Designing a small binder for a ModE family regulator

The target is a ModE family transcriptional regulator from Slackia isoflavoniconvertens, or possibly one domain of it.

Target sequence: MVTLDDISPHVKLSIGNDEANAVFGRGVAMLCRGVRDDGSLNKAAKNMGMAYSKAWRIMKQTEEAFGFCLINRDGAHGSTLTKEGALLLSAFEQLERDVNIYAERHLPEIFKTL

Starting binder, 78 residues: MEIFVERSDEGIYYVEIKFEGKYYLFEFQLIDSGELVLEQVYSEAKRNGKLVEEPVTDEELRQLYQPALDAAEEVKAQ

Backbone model:
Amino acid sequence: MVTLDDISPHVKLSIGNDEANAVFGRGVAMLCRGVRDDGSLNKAAKNMGMAYSKAWRIMKQTEEAFGFCLINRDGAHGSTLTKEGALLLSAFEQLERDVNIYAERHLPEIFKTL
Amino acid sequence: MEIFVERSDEGIYYVEIKFEGKYYLFEFQLIDSGELVLEQVYSEAKRNGKLVEEPVTDEELRQLYQPALDAAEEVKAQ
């Protein structure tokens, strides 16, 4: 049995631009993290249990919506983040941490005021 | 024409091509004979300001198949 004391916040974050329909959410963030950490879109997709074609499609559609590349895909460099990709990922990761901390601290306070 | 190849541990060669404003993904499977066999091809094209999935036409396949295969073969030979 779940009691009210056992309820915790679950926050889903995305950042983007509504007019462009550009969304940088958890999925594309995890793909970018895999490129940063493992140097490969294939490895990023594999670690997420995602077909490579789906990861490729998500990346191309996201880049088109933003109007800039998130990853570099040239044969000499393998897969790396662009400056923009690295900035968006870093911002997303920091904001995600901060929002989760805030929510965890304040949900019990909200319950107390009801 | 811009081409990028990534090989998987399972013997799949992913060939990504940007050509004339469209994006293509060729998936080749290495089989026991040592040949690379085309298993799937996908494309994304810009329509009304968005990339959308489209079927690859016979003309596109005729034009791009050999460049895609050549790129995958080069990586296989490494």

The site is largely helical. It includes the target's aromatic Y52 and W56, basic K46, R57 and K60, and acidic E64, along with a loop carrying R73. The binder faces it mainly with its strands. All structures and binding outcomes here are predictions, with no experiment behind them.

Every mutation is in the binder, and each design is built on and compared with the working design, the best so far.

Q: What do E16D and E39Q do to binding? In strand 2, E16 touches the target's Y52 and W56, hydrogen-bonding to Y52 and pairing with R73. E39, in strand 4, has no lasting contact.

A: They enhance predicted binding, and this becomes the working design. D16 keeps the R73 salt bridge, adds one to K60 and hydrogen-bonds to W56, while Q39 stays out of contact. The shorter acid may sit better between the positive charges, though neither mutation is tried alone.

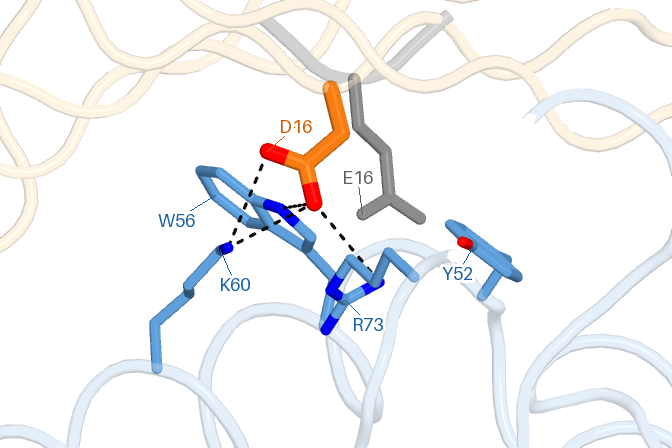
E16D near the target's Y52, W56, K60 and R73, with the old side chain gray, the new one orange and target residues blue. The close-ups each come from a single predicted structure, whose polar contacts are dashed; a bond that most other predictions lack is treated as absent in the text.

Q: What is the effect of E10Y with Y24V? Loop residue E10 forms a salt bridge with the target's K46, and Y24, in strand 3, grazes W56.

A: Negative, and strongly so in the prediction. The binder has no reliable placement. Losing the charge pair could contribute, but so could shrinking Y24.

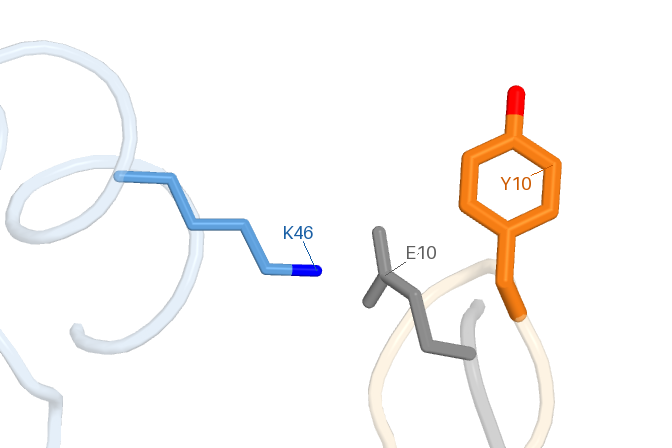
E10Y beside the target's K46.

Q: Would F4W and Y14F be worth keeping? F4, in strand 1, lies against the target's R73, G75 and G78, and Y14, in strand 2, against Y52.

A: No, predicted binding declines steeply, and the docking becomes uncertain. Tryptophan may crowd the loop, or the tyrosine hydroxyl may matter.

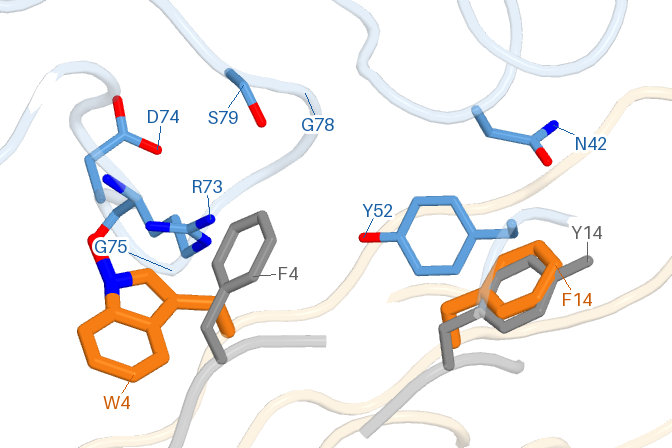
F4W and Y14F with the target's N42, Y52, R73, G75 and G78.

Q: A colleague asks whether K50R binds more poorly or more strongly. K50, in strand 5, makes no steady target contact. What is your opinion?

A: Predicted binding is comparable, so K50 stays. Arginine keeps the charge and reaches the target's N21, apparently to little benefit.

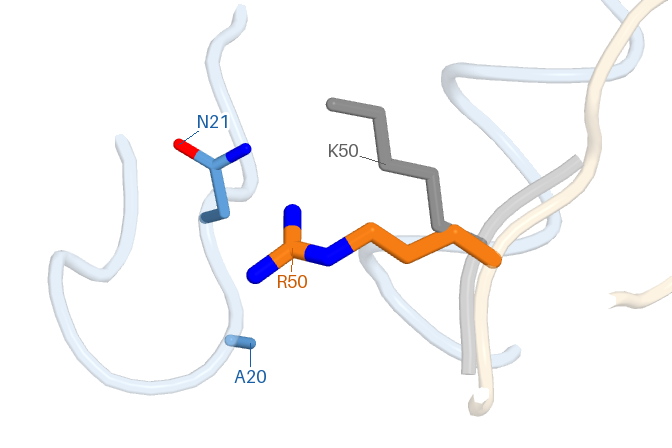
K50R near the target's A20 and N21.

Q: Does S8Q with K46Y outperform the working design? S8, in strand 1, brushes the target's N42, and the binder's K46, in strand 4, forms a salt bridge with E64.

A: No, it is predicted to underperform badly, with no trustworthy binding position. Tyrosine cannot replace the charge pair, although S8Q may also contribute.

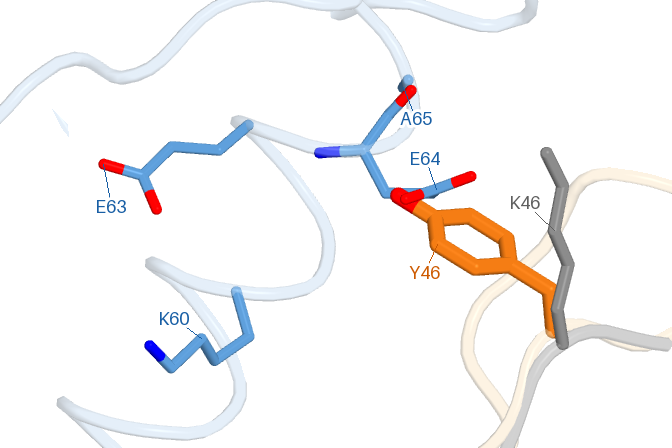
K46Y overlaid on the earlier pose, near the target's K60, E63, E64 and A65.

Q: What does L51F do to binding? L51, in strand 5, rests against the target's K60, Q61 and E64.

A: It greatly impairs predicted binding. F51 touches the same residues, but the binder's K46 loses its salt bridge to E64. The rigid ring probably fits this helix surface less well than leucine.

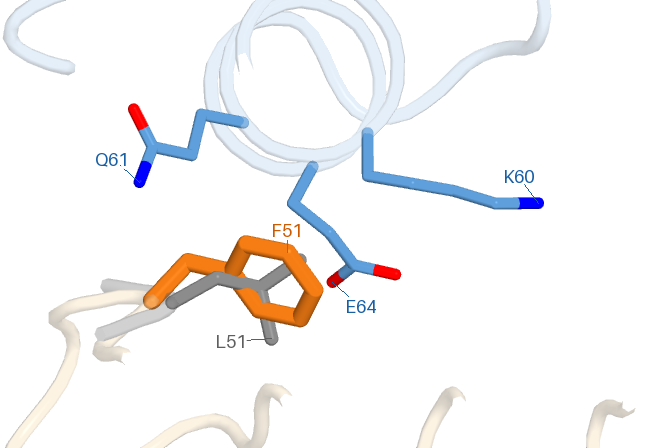
L51F against the target's K60, Q61 and E64.

Q: What is the effect of E10Y with E53R? The binder's E10 pairs with the target's K46, and its E53, in strand 5, pairs with R57.

A: Sharply negative in the model, which cannot settle on a complex. Both acids are gone and arginine would face another arginine, so charge mismatch is a plausible cause. Their separate shares are unknown.

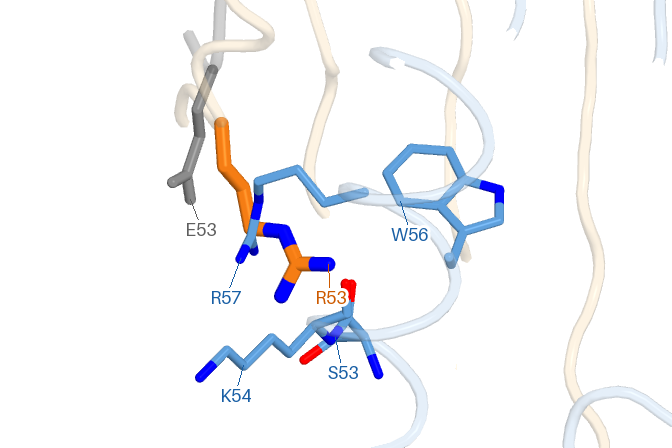
E53R overlaid on the earlier pose, near the target's S53, K54, W56 and R57.

Q: If Y24W were adopted, would it be worth keeping? Y24 only skims the target's W56.

A: Not especially; predicted binding barely changes, and Y24 stays. The larger ring also just skims W56, suggesting that it adds little useful surface.

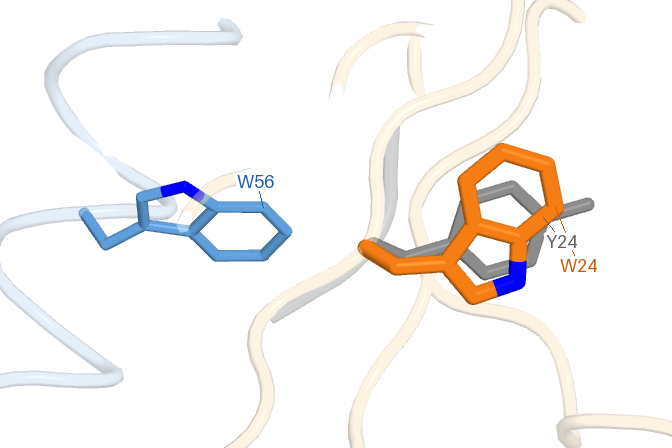
Y24W near the target's W56.

Q: My colleague wonders how Y23L compares with the working design. Y23, in strand 3, leans on the target's W56 and K60. What do you think?

A: It is predicted to bind far more poorly, with no dependable placement. Leucine probably cannot cover the tryptophan and the lysine's carbon chain as a flat aromatic ring does.

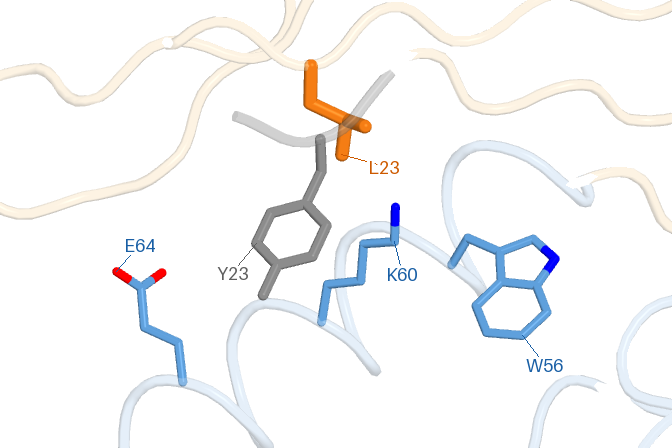
Y23L with the target's W56, K60 and E64.

Q: Does D58A outperform the working design? D58, in the binder's first helix, has no persistent target contact.

A: Yes, it is predicted to, and it joins E16D and E39Q in the working design. A58 has no steady contact either, so the interface does not explain the gain. Alanine may suit the local fold.

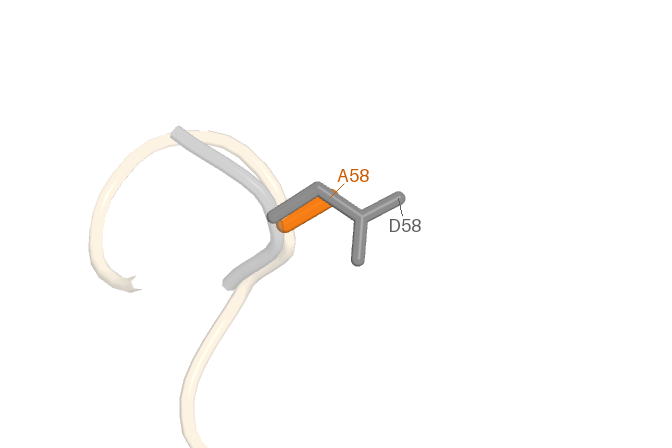
D58A, with no target residue close enough to draw.

Q: What do F4Q and E27D do to binding? F4 now rests on the target's R73, D74 and G75, while E27, in strand 3, brushes S53.

A: They severely impair predicted binding. Q4 touches R73 and hydrogen-bonds to its backbone, while D27 loses contact. The binder's V5 and E6 gain backbone hydrogen bonds to the target's G75 and L41, respectively. These may not repay the lost aromatic packing, though E27D could share the blame.

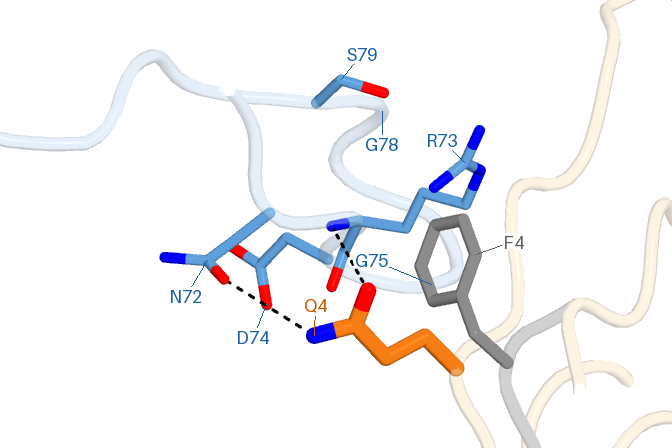
F4Q beside the target's R73, D74, G75 and G78.

Q: What is the effect of E6K with L25I? E6, in strand 1, hydrogen-bonds to the target's S40, Y52 and N42 backbone. L25, in strand 3, nestles against Y52, S53 and W56.

A: Negative, by a wide predicted margin, and the binder's position becomes unclear. Lysine cannot accept those hydrogen bonds, and isoleucine's different branching may disturb the packing. Either could be responsible.

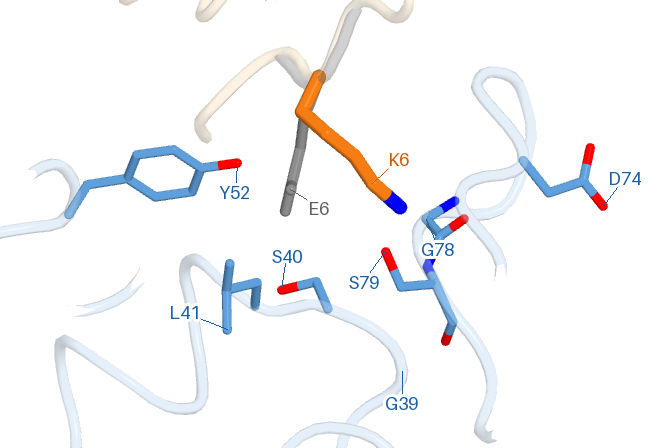
E6K overlaid on the earlier pose, near the target's S40, L41 and Y52.

Q: Would E44L be worth keeping? E44, in strand 4, touches the target's W56, forms a salt bridge with R57 and hydrogen-bonds to Q61.

A: Yes, predicted binding improves greatly, and L44 enters the working design. It lies against W56, R57 and K60, and the binder's Y42 now reaches W56. A snug nonpolar fit against the ring and the basic residues' carbon chains seems worth more than the lost polar bonds.

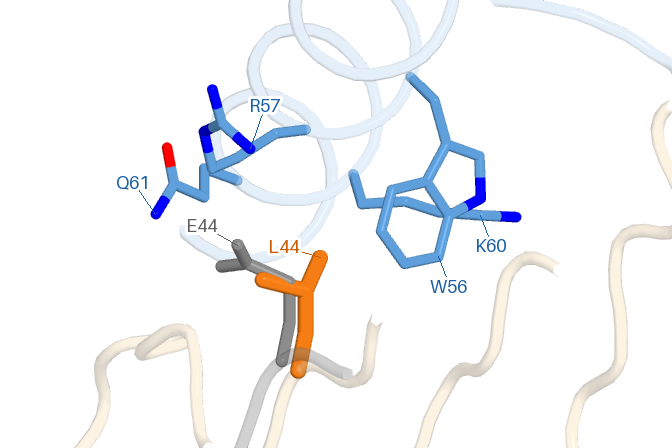
E44L among the target's W56, R57, K60 and Q61.

Q: A colleague asks whether L44W binds more poorly or more strongly. L44 contacts the target's W56, R57 and K60. Which is it?

A: Far more poorly, by prediction. W44 keeps W56 and R57 but not K60. Despite new contacts from the binder's D16 and Y23, its Y42 leaves W56 and its E53 loses the R57 salt bridge. Tryptophan appears too bulky here.

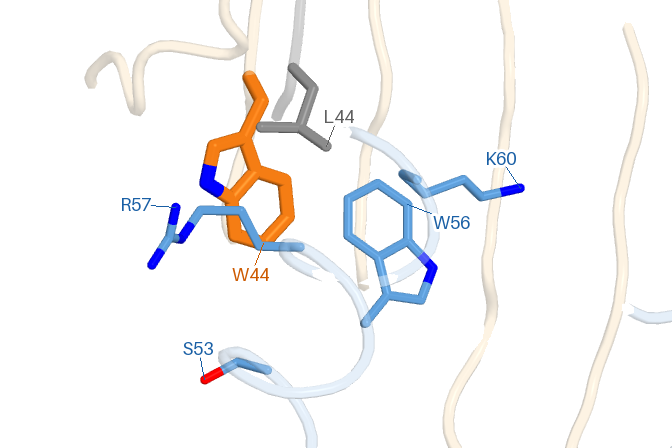
L44W among the target's S53, W56, R57 and K60.

Q: Does Y14L outperform the working design? Y14 sits against the target's Y52.

A: No, it underperforms in the prediction. L14 touches both N42 and Y52, but the binder's E6 loses its hydrogen bond to Y52. The ring may help hold that arrangement together.

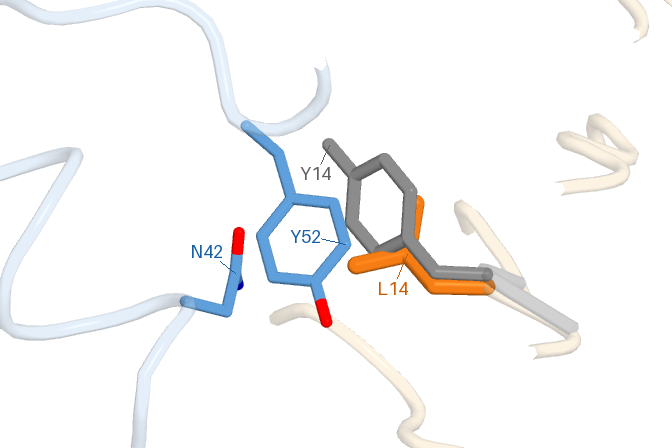
Y14L beside the target's N42 and Y52.

Q: What does L51F do with A58 and L44 in place? L51 contacts the target's K60, Q61 and E64, and its backbone hydrogen-bonds to Q61.

A: It impairs predicted binding, though less severely than before. F51 keeps those contacts and adds R57, and the binder's E53 gains the target's S53, but the binder's Y42 loses W56. Again, the ring seems to unsettle neighboring interactions.

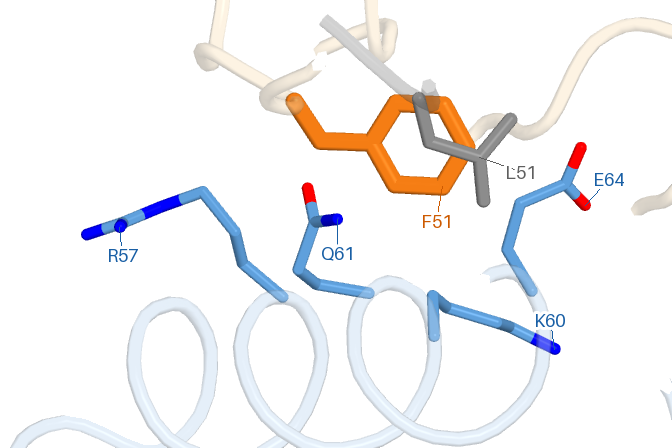
L51F against the target's R57, K60, Q61 and E64.

Q: What is the effect of E10K with L51Y? E10 pairs with the target's K46, and L51 rests on K60, Q61 and E64.

A: Strongly negative in the prediction. K10 hardly meets K46, while Y51 spreads to W56 and R57 and hydrogen-bonds to E64. Other contacts shift, with the binder's D16 losing its K60 salt bridge and E6 its Y52 hydrogen bond. Charge repulsion and ring bulk may both contribute.

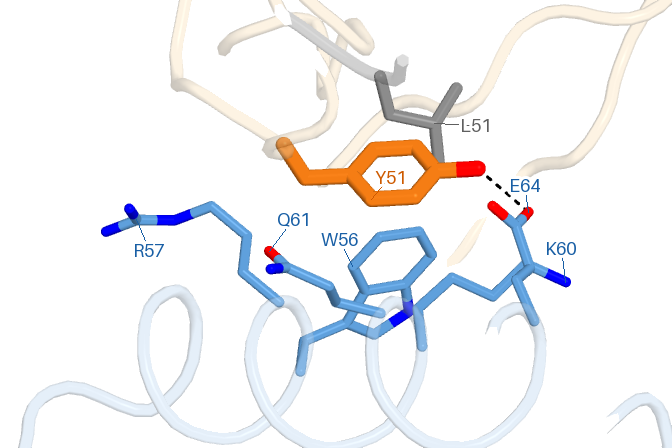
L51Y near the target's W56, R57, K60, Q61 and E64, with the old binder overlaid on the new pose.

The best design overall carries E16D, E39Q, E44L and D58A. It is predicted to bind far better than the starting binder, with a confidently modelled interface.

Final sequence: MEIFVERSDEGIYYVDIKFEGKYYLFEFQLIDSGELVLQQVYSLAKRNGKLVEEPVTAEELRQLYQPALDAAEEVKAQ

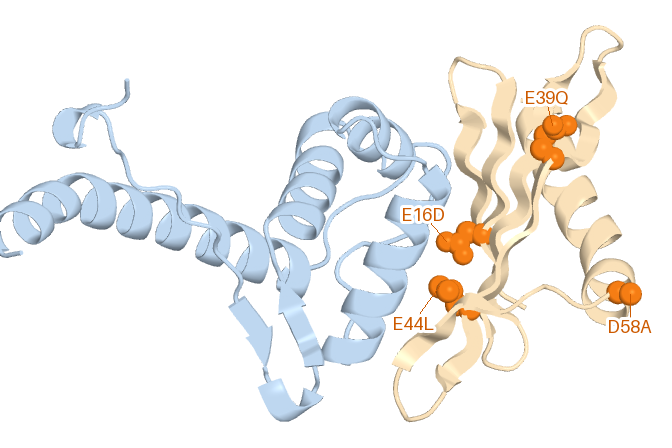
The final complex, with the target pale blue, the binder pale orange and the changed side chains as orange spheres.

The predictions favor a close nonpolar fit around the target's W56 and Y52, supplied by the binder's Y14, Y23, L25, Y42 and L44, with L51 further along the helix. Single mutations support leucine at 44 and 51, and tyrosine over leucine at 14 and 23. They also favor alanine at 58, away from the interface.

Around this core, the favored design matches charges: binder D16 with target K60 and R73, E10 with K46, and E53 with R57, plus binder K46 with target E64. The binder's F4 covers the R73 loop, and its E6 hydrogen-bonds to S40, N42 and Y52. Evidence for these positions comes from paired mutations and is less certain.

The predictions argue against bulky rings at 44 and 51 and, more tentatively, against removing or reversing those charges. Touching more target residues does not by itself improve predicted binding.